Scientist: The target is dihydrofolate reductase from Treponema phagedenis.

Target sequence: MTVSFILARSENKAIGYAGGLPWLCPEDMAYFKKRTMGSLCLVGRKTFQTLPQGGLPGRRLIVITSRPFVQSDTVQSAAGIEEALQLCQGRQNVFCIGGLSLYKQLLPFAEVIYLTEVHGTYDGDVFFGDDLLSGFERVSLQQGETCDFIEYRRKLH

Starting minibinder: MKIDFTPEEREIYNKFYDGMLRDLVDFARELKEEKGASPAEIRKKVDHRAANRAFLLSYERGIDPSKQPDIKRDALRAVYRRLRAQ

Folding the sequences together gives this model.
């Protein structure tokens, strides 16, 4: 089974600031929504807590946390990535939507990274560096008005 | 504070208001008590987080984006009132 990463970062590679996004980018929000609609999303507890109450409409969430909680019919928990991946068996469209710790843990299972590069520099306290992309190659680029949408795929072998 | 919402927007805001306020208050307390942040740093980061929450109400829940500054201001007033009431 494969996991897709989806995330955005600024020119200075920030992905988080003050528990939220460093920027306010409607273009990226629309892209994220379109890409993840109808999917199963893996998310860390801290990142889940920044989402609107009830999670993300039209998406199922597995929250990776040591403490089980159920917020709705579409939100469940897993104690770690091993349990989370077992819950994903047979599923095709599985996304990791962050945070940084979860991206790092799931990196060995990632085949695709959808990376939005938001134009400009922003205050940040969480960063996704180029070292995390070293096993991947850029296969497409779509330029937008306020950001660029880049697709990376795992290099063969 | 009085925000010029449509009736539909008022329902949305009322539905998510308590969750937003709780998140912002908890975040401010974490900064102060667990990280020892200065009052200026708390204001900066809480202001940013409130802006993020207003943004999400627009793009995930349908409130007109022009209302974001008023939502942020309303939330911040409520947060600091609650922190002072302790």
């Amino acid at each position: 089974m494969t996991v897709s990463f989806i995330l955005a970062r600024s020119e200075n590679k920030a992905i988080g600031y003050a528990g939220g996004l460093p920027w306010l980018c409607p273009e990226d929000m629309a892209y994220f929504k379109k890409r993840t609609m109808g999917s199963l999303c893996l998310v860390g507890r801290k990142t889940f807590q920044t989402l609107p109450q009830g999670g993300l409409p039209g998406r199922r969430l597995i929250v990776i946390t040591s403490r089980p909680f159920v917020q709705s019919d579409t939100v469940q928990s897993a104690a770690g990535i091993e349990e989370a991946l077992q819950l994903c068996q047979g599923r095709q469209n599985v996304f990791c939507i962050g945070g940084l710790s979860l991206y790092k843990q799931l990196l060995p299972f990632a085949e695709v990274i959808y990376l939005t590069e938001v134009h400009g520099t922003y205050d940040g306290d969480v960063f996704f560096g180029d070292d995390l992309l070293s096993g991947f190659e850029r296969v497409s680029l779509q330029q937008g008005e306020t950001c660029d949408f880049i697709e990376y795929r795992r290099k063969l072998h | 504070m009085k925000i010029d919402f449509t009736p539909e927007e008022r329902e949305i805001y009322n539905k998510f208001y308590d969750g937003m306020l709780r998140d912002l208050v908890d975040f401010a307390r974490e900064l102060k008590e667990e990280k020892g942040a200065s009052p200026a740093e708390i204001r900066k980061k809480v202001d940013h987080r409130a802006a993020n929450r207003a943004f999400l109400l627009s793009y995930e829940r349908g409130i007109d984006p022009s209302k974001q500054p008023d939502i942020k201001r309303d939330a911040l007033r409520a947060v600091y009132r609650r922190l002072r009431a302790q």

Colleague: All structures and outcomes here come from computed models of the complex, not from measurements.

Scientist: The first candidate is F16Y+A51V. Binder F16 rests against target Q53, and A51 grazes target L24. Does the pair weaken or strengthen binding?

Colleague: It weakens predicted binding. Y16 keeps its partner and V51 settles against target L24, but binder F55 loses target C25. Either mutation could be responsible.

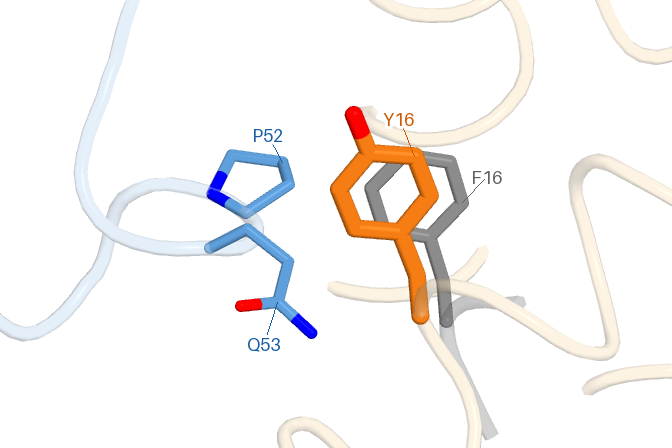
F16Y near target P52 and Q53, with the old side chain gray, the new one orange and target residues blue. Each close-up shows one of several predicted models, with close polar atoms joined by dashes; the text goes by what most predictions agree on, which may be fewer bonds.

Scientist: Binder K45 lies against target Y17 and A18. Is K45R predicted to be the better binder?

Colleague: No, predicted worse. Arginine keeps both contacts and adds a salt bridge to target D125, so the contacts don't explain the loss.

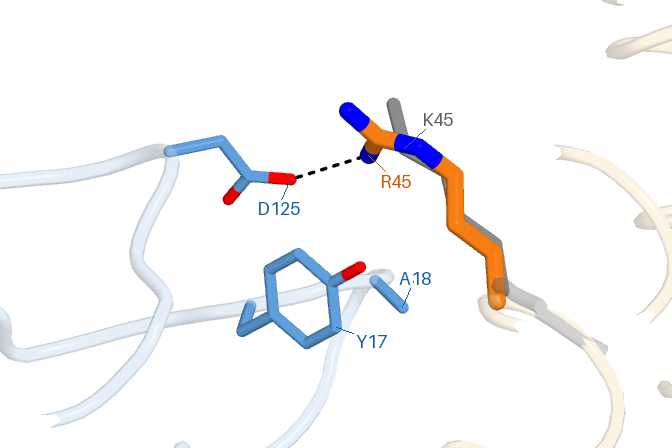
K45R beside target Y17, A18 and D125.

Scientist: Binder R53 skims target Q49, T50 and L51, while Y59 meets target P26 and M29. Is R53H+Y59E an improvement?

Colleague: Yes, a predicted improvement, and it becomes the current lead. H53 just brushes target T50. E59 keeps the tyrosine's partners, and its backbone hydrogen-bonds to target K33. Binder L56 gains target L51, and binder E60 gains target K33. Negative charge near that lysine may help, though neither mutation is isolated.

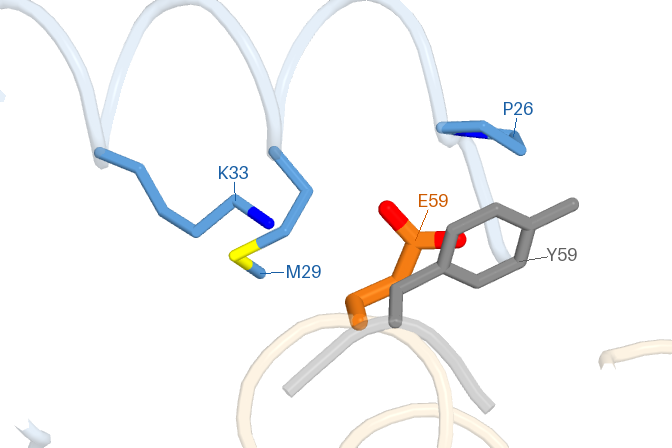
Y59E with target P26, M29 and K33.

Scientist: Binder K15, in helix 1, hardly reaches target Q53. Which direction does binding move with K15P?

Colleague: Predicted binding stays flat, so K15 stays. Proline is equally peripheral. Binder R61 gains hydrogen bonds to target P52 and Q53 while binder L56 loses target L51, shifts that may cancel.

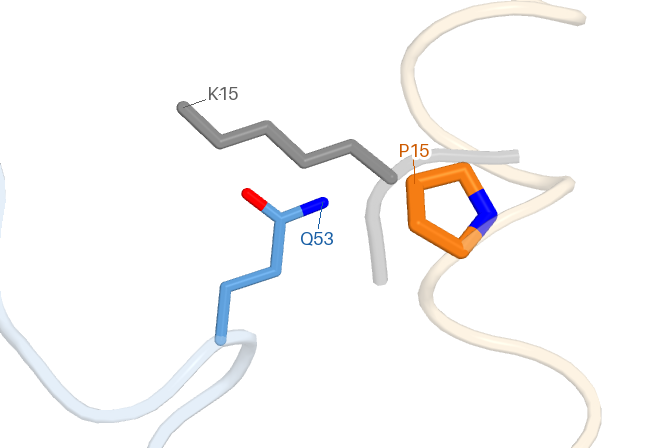
K15P near target Q53.

Scientist: Would K45Y, replacing the lysine against target Y17 and A18, be preferred over the current lead?

Colleague: No, the lead is predicted to bind better. Tyrosine holds those contacts, but binder K44 loses its salt bridge to target D123. Since arginine also fares worse, bulkier side chains may fit poorly here.

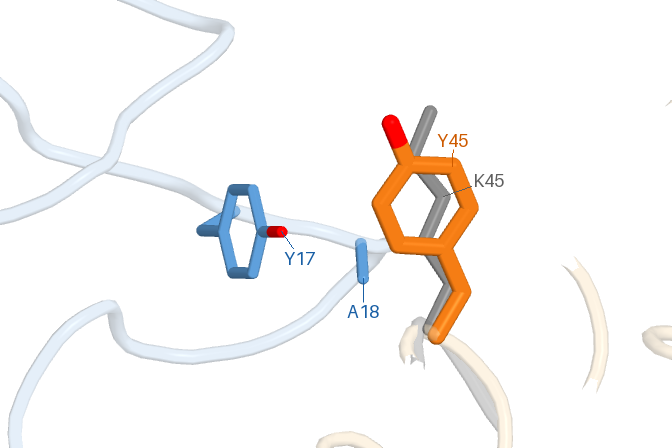
K45Y beside target Y17 and A18.

Scientist: Binder E59 touches target P26, M29 and K33. Does E59V weaken or strengthen binding?

Colleague: It weakens modelled binding. Valine keeps the backbone hydrogen bond but loses target P26, and binder L56, E60 and R61 each lose a contact. A short, branched side chain may unsettle this end of helix 2.

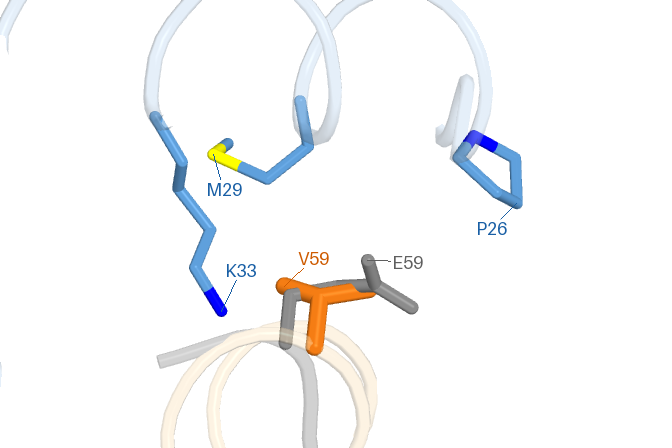
E59V with target P26, M29 and K33.

Scientist: Binder K15 grazes target Q53, while R61 now meets target P57 and hydrogen-bonds to the target's G55 backbone. Is K15I+R61H predicted to bind better?

Colleague: No, predicted worse. I15 has no lasting contact, and H61 touches target Q53 and P57 without the hydrogen bond. Binder E60 also loses target K33. Those losses may matter, but the mutations' effects can't be separated.

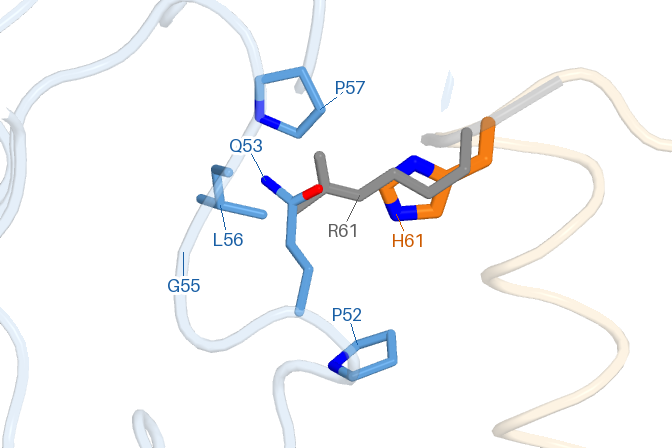
R61H among target P52, Q53, G55, L56 and P57.

Scientist: Binder L56 nestles against target L51 and P52. Does L56A improve binding?

Colleague: No, it is a predicted regression. Alanine reaches only target P52, probably leaving this hydrophobic patch underfilled.

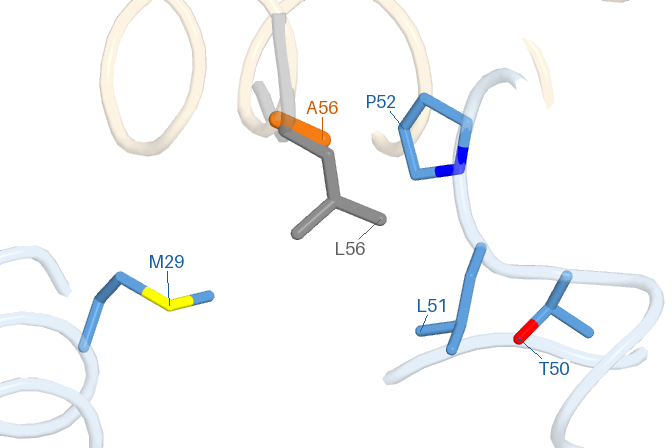
L56A near target M29, T50, L51 and P52.

Scientist: Binder R49 hydrogen-bonds to the backbone of target A18. Which way does binding move with R49E?

Colleague: Sharply downward in the prediction, with no reliable placement of the binder. Glutamate cannot donate a hydrogen bond as arginine does, and it reverses the charge. Either could explain the drop.

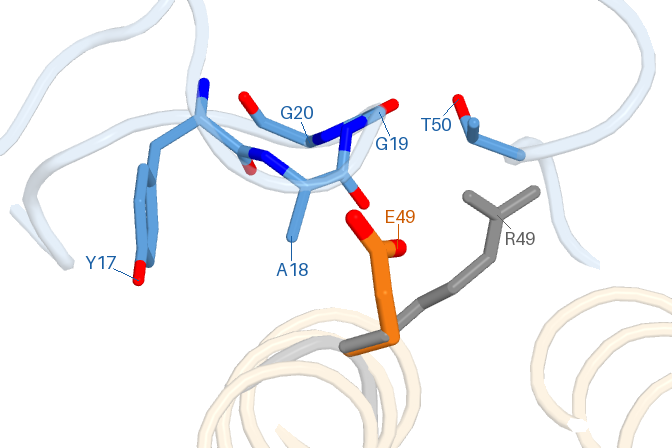
R49E laid onto the earlier design's pose, near target Y17, A18, G19, G20 and T50.

Scientist: Binder F55 sits against target L24, C25, P26 and M29. Would F55Y be preferred over the current lead?

Colleague: No, the lead is expected to bind far better, and the candidate's position is uncertain. This largely nonpolar patch may lack room or a partner for the added hydroxyl.

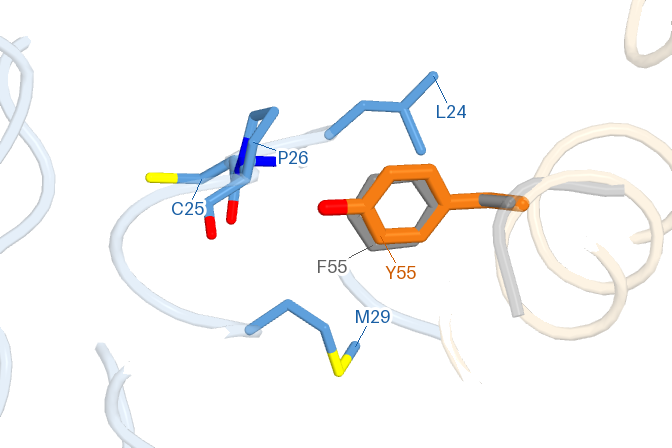
F55Y with target L24, C25, P26 and M29.

Scientist: Binder E60 forms a salt bridge with target R59 and touches target K33, L56 and P57. Does E60K weaken or strengthen binding?

Colleague: It greatly weakens predicted binding, leaving no dependable model of the complex. Lysine would probably be repelled by target R59 and K33.

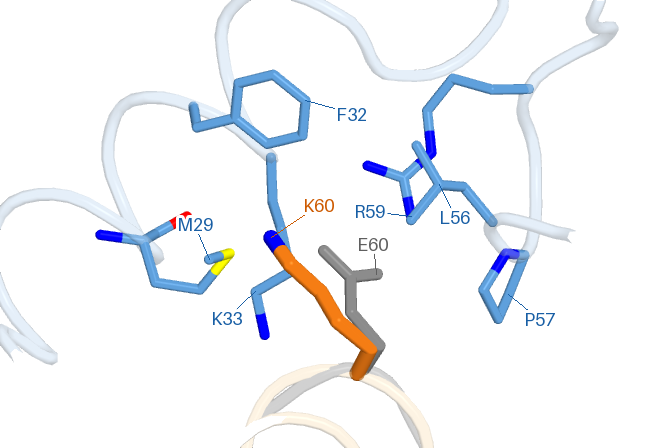
E60K laid onto the earlier design's pose, near target K33, L56, P57 and R59.

Scientist: Binder R61 contacts target P57 and the target's G55 backbone. Is R61Y predicted to be the better binder?

Colleague: Yes, predicted better, so it joins the current lead. Tyrosine keeps both the packing and the hydrogen bond, and adds target P52. Aromatic rings stack well against prolines, which may explain the gain.

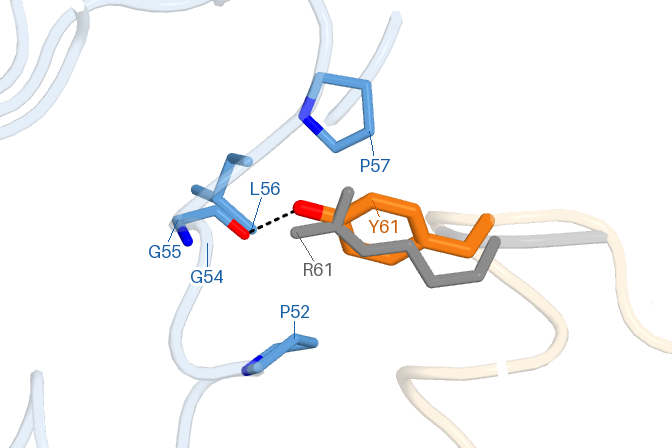
R61Y among target P52, G55 and P57.

Scientist: Binder K32 has no regular target partner, while E59 touches target P26, M29 and K33. Is K32A+E59Y an improvement?

Colleague: No, a large predicted regression. A32 stays off the interface and Y59 keeps the same partners, while binder E60 trades target K33 for M29. Losing the negative charge may contribute, but the contacts hardly explain so large a drop, and K32A could share the blame.

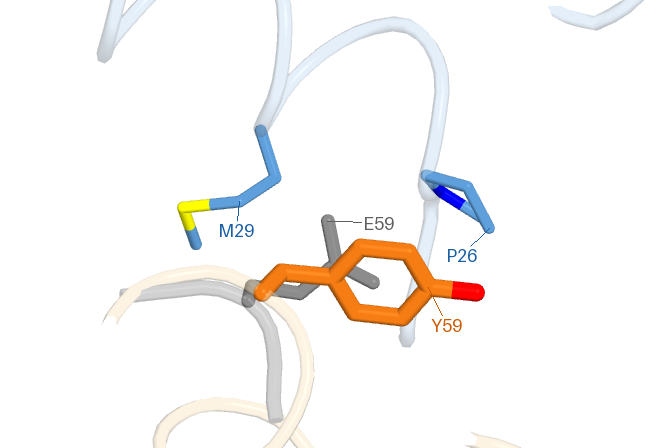
E59Y beside target P26 and M29.

Scientist: Binder L56 now touches target M29, L51 and P52. Which direction does binding move with L56F?

Colleague: Predicted binding moves upward, and the current lead takes the mutation. Phenylalanine keeps those partners and reaches target L21, while binder R49 gains target T50. Together with the alanine result, this suggests that the patch rewards fuller hydrophobic packing.

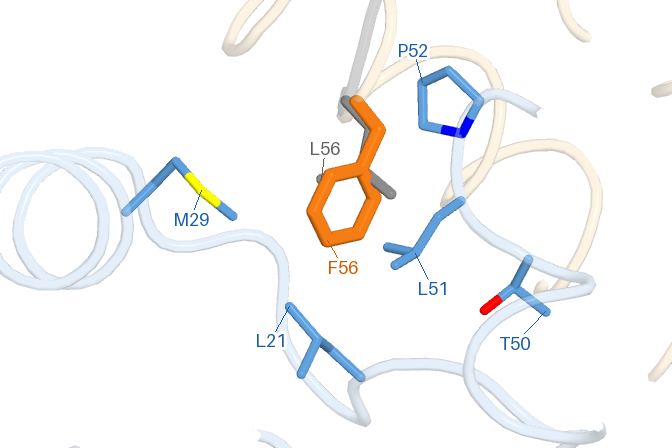
L56F among target L21, M29, T50, L51 and P52.

Scientist: Binder K32 lacks a stable contact, while N52 lies against target G20 and hydrogen-bonds to the target's L21 backbone. Would K32R+N52T be preferred over the current lead?

Colleague: No, the lead is predicted to bind better. R32 finds no steady partner, T52 keeps both interactions, and binder F55 gains target L21. The contacts leave this loss unexplained.

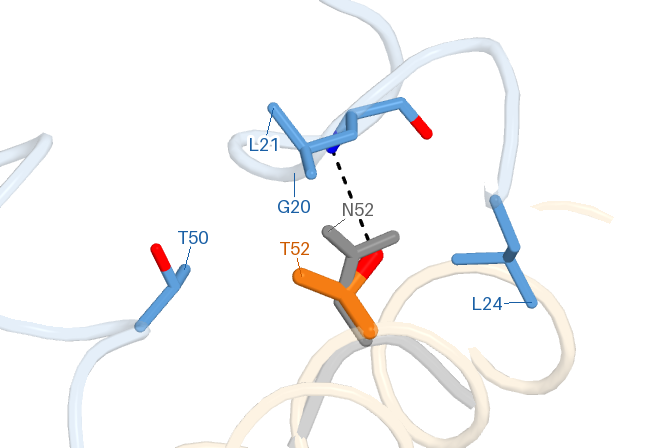
N52T near target G20, L21, L24 and T50.

Scientist: Binder R22, in helix 1, makes no persistent contact with the target. Does R22Q weaken or strengthen binding?

Colleague: Neither; predicted binding is steady, and R22 stays. Glutamine doesn't engage the target either, which is probably why little changes.

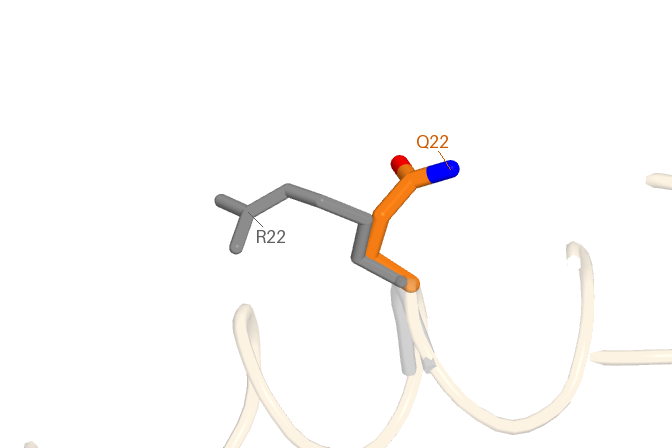
R22Q, with no target residue close enough to draw.

Scientist: Binder F55 covers target L24, C25, P26 and M29, and F56 covers target L21, M29, L51 and P52. Is F55Y+F56Q predicted to bind better?

Colleague: No, predicted far worse, and the binder can't be placed with confidence. Both mutations bring polar groups to a hydrophobic surface, a likely mismatch. F55Y already causes a large drop alone, so the share of F56Q is unknown.

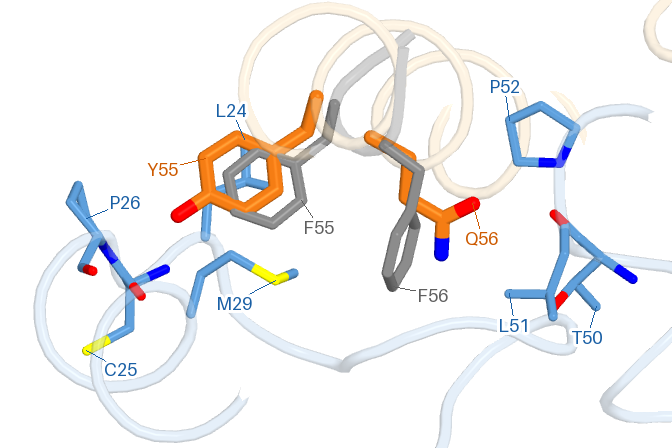
F55Y+F56Q near target L24, C25, P26, M29, L51 and P52.

Scientist: Which design comes out best overall?

Colleague: The one carrying R53H+L56F+Y59E+R61Y. It is predicted to bind far better than the start, with a confidently modelled interface.

Final sequence: MKIDFTPEEREIYNKFYDGMLRDLVDFARELKEEKGASPAEIRKKVDHRAANHAFFLSEEYGIDPSKQPDIKRDALRAVYRRLRAQ

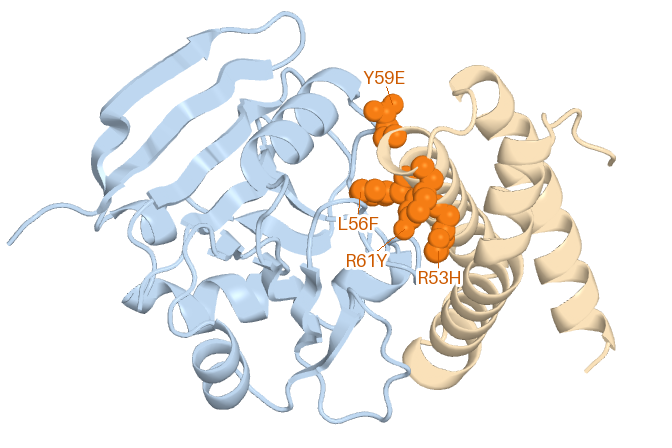
The final complex, with the target pale blue, the binder pale orange and side chains that differ from the start as orange spheres.

Scientist: So what does this target want from a binder?

Colleague: The predictions favor an interface carried by binder helix 2. Phenylalanines at 55 and 56 cover the hydrophobic surface around target M29, and tyrosine at 61 meets target P52 and P57 while hydrogen-bonding to that loop's backbone. Glutamates at binder 59 and 60 suit the region around target K33 and R59.

Along the target's Y17 to P22 loop, the favored design keeps binder K45, R49 and N52, although N52 is never changed alone. Binder K44 and H48 also make contacts, but go untested.

The predictions argue against reversing the charge at binder 49 or 60, adding a hydroxyl at 55, shrinking 56, putting valine at 59 or enlarging 45. An extra contact, even a salt bridge, does not by itself ensure better predicted binding.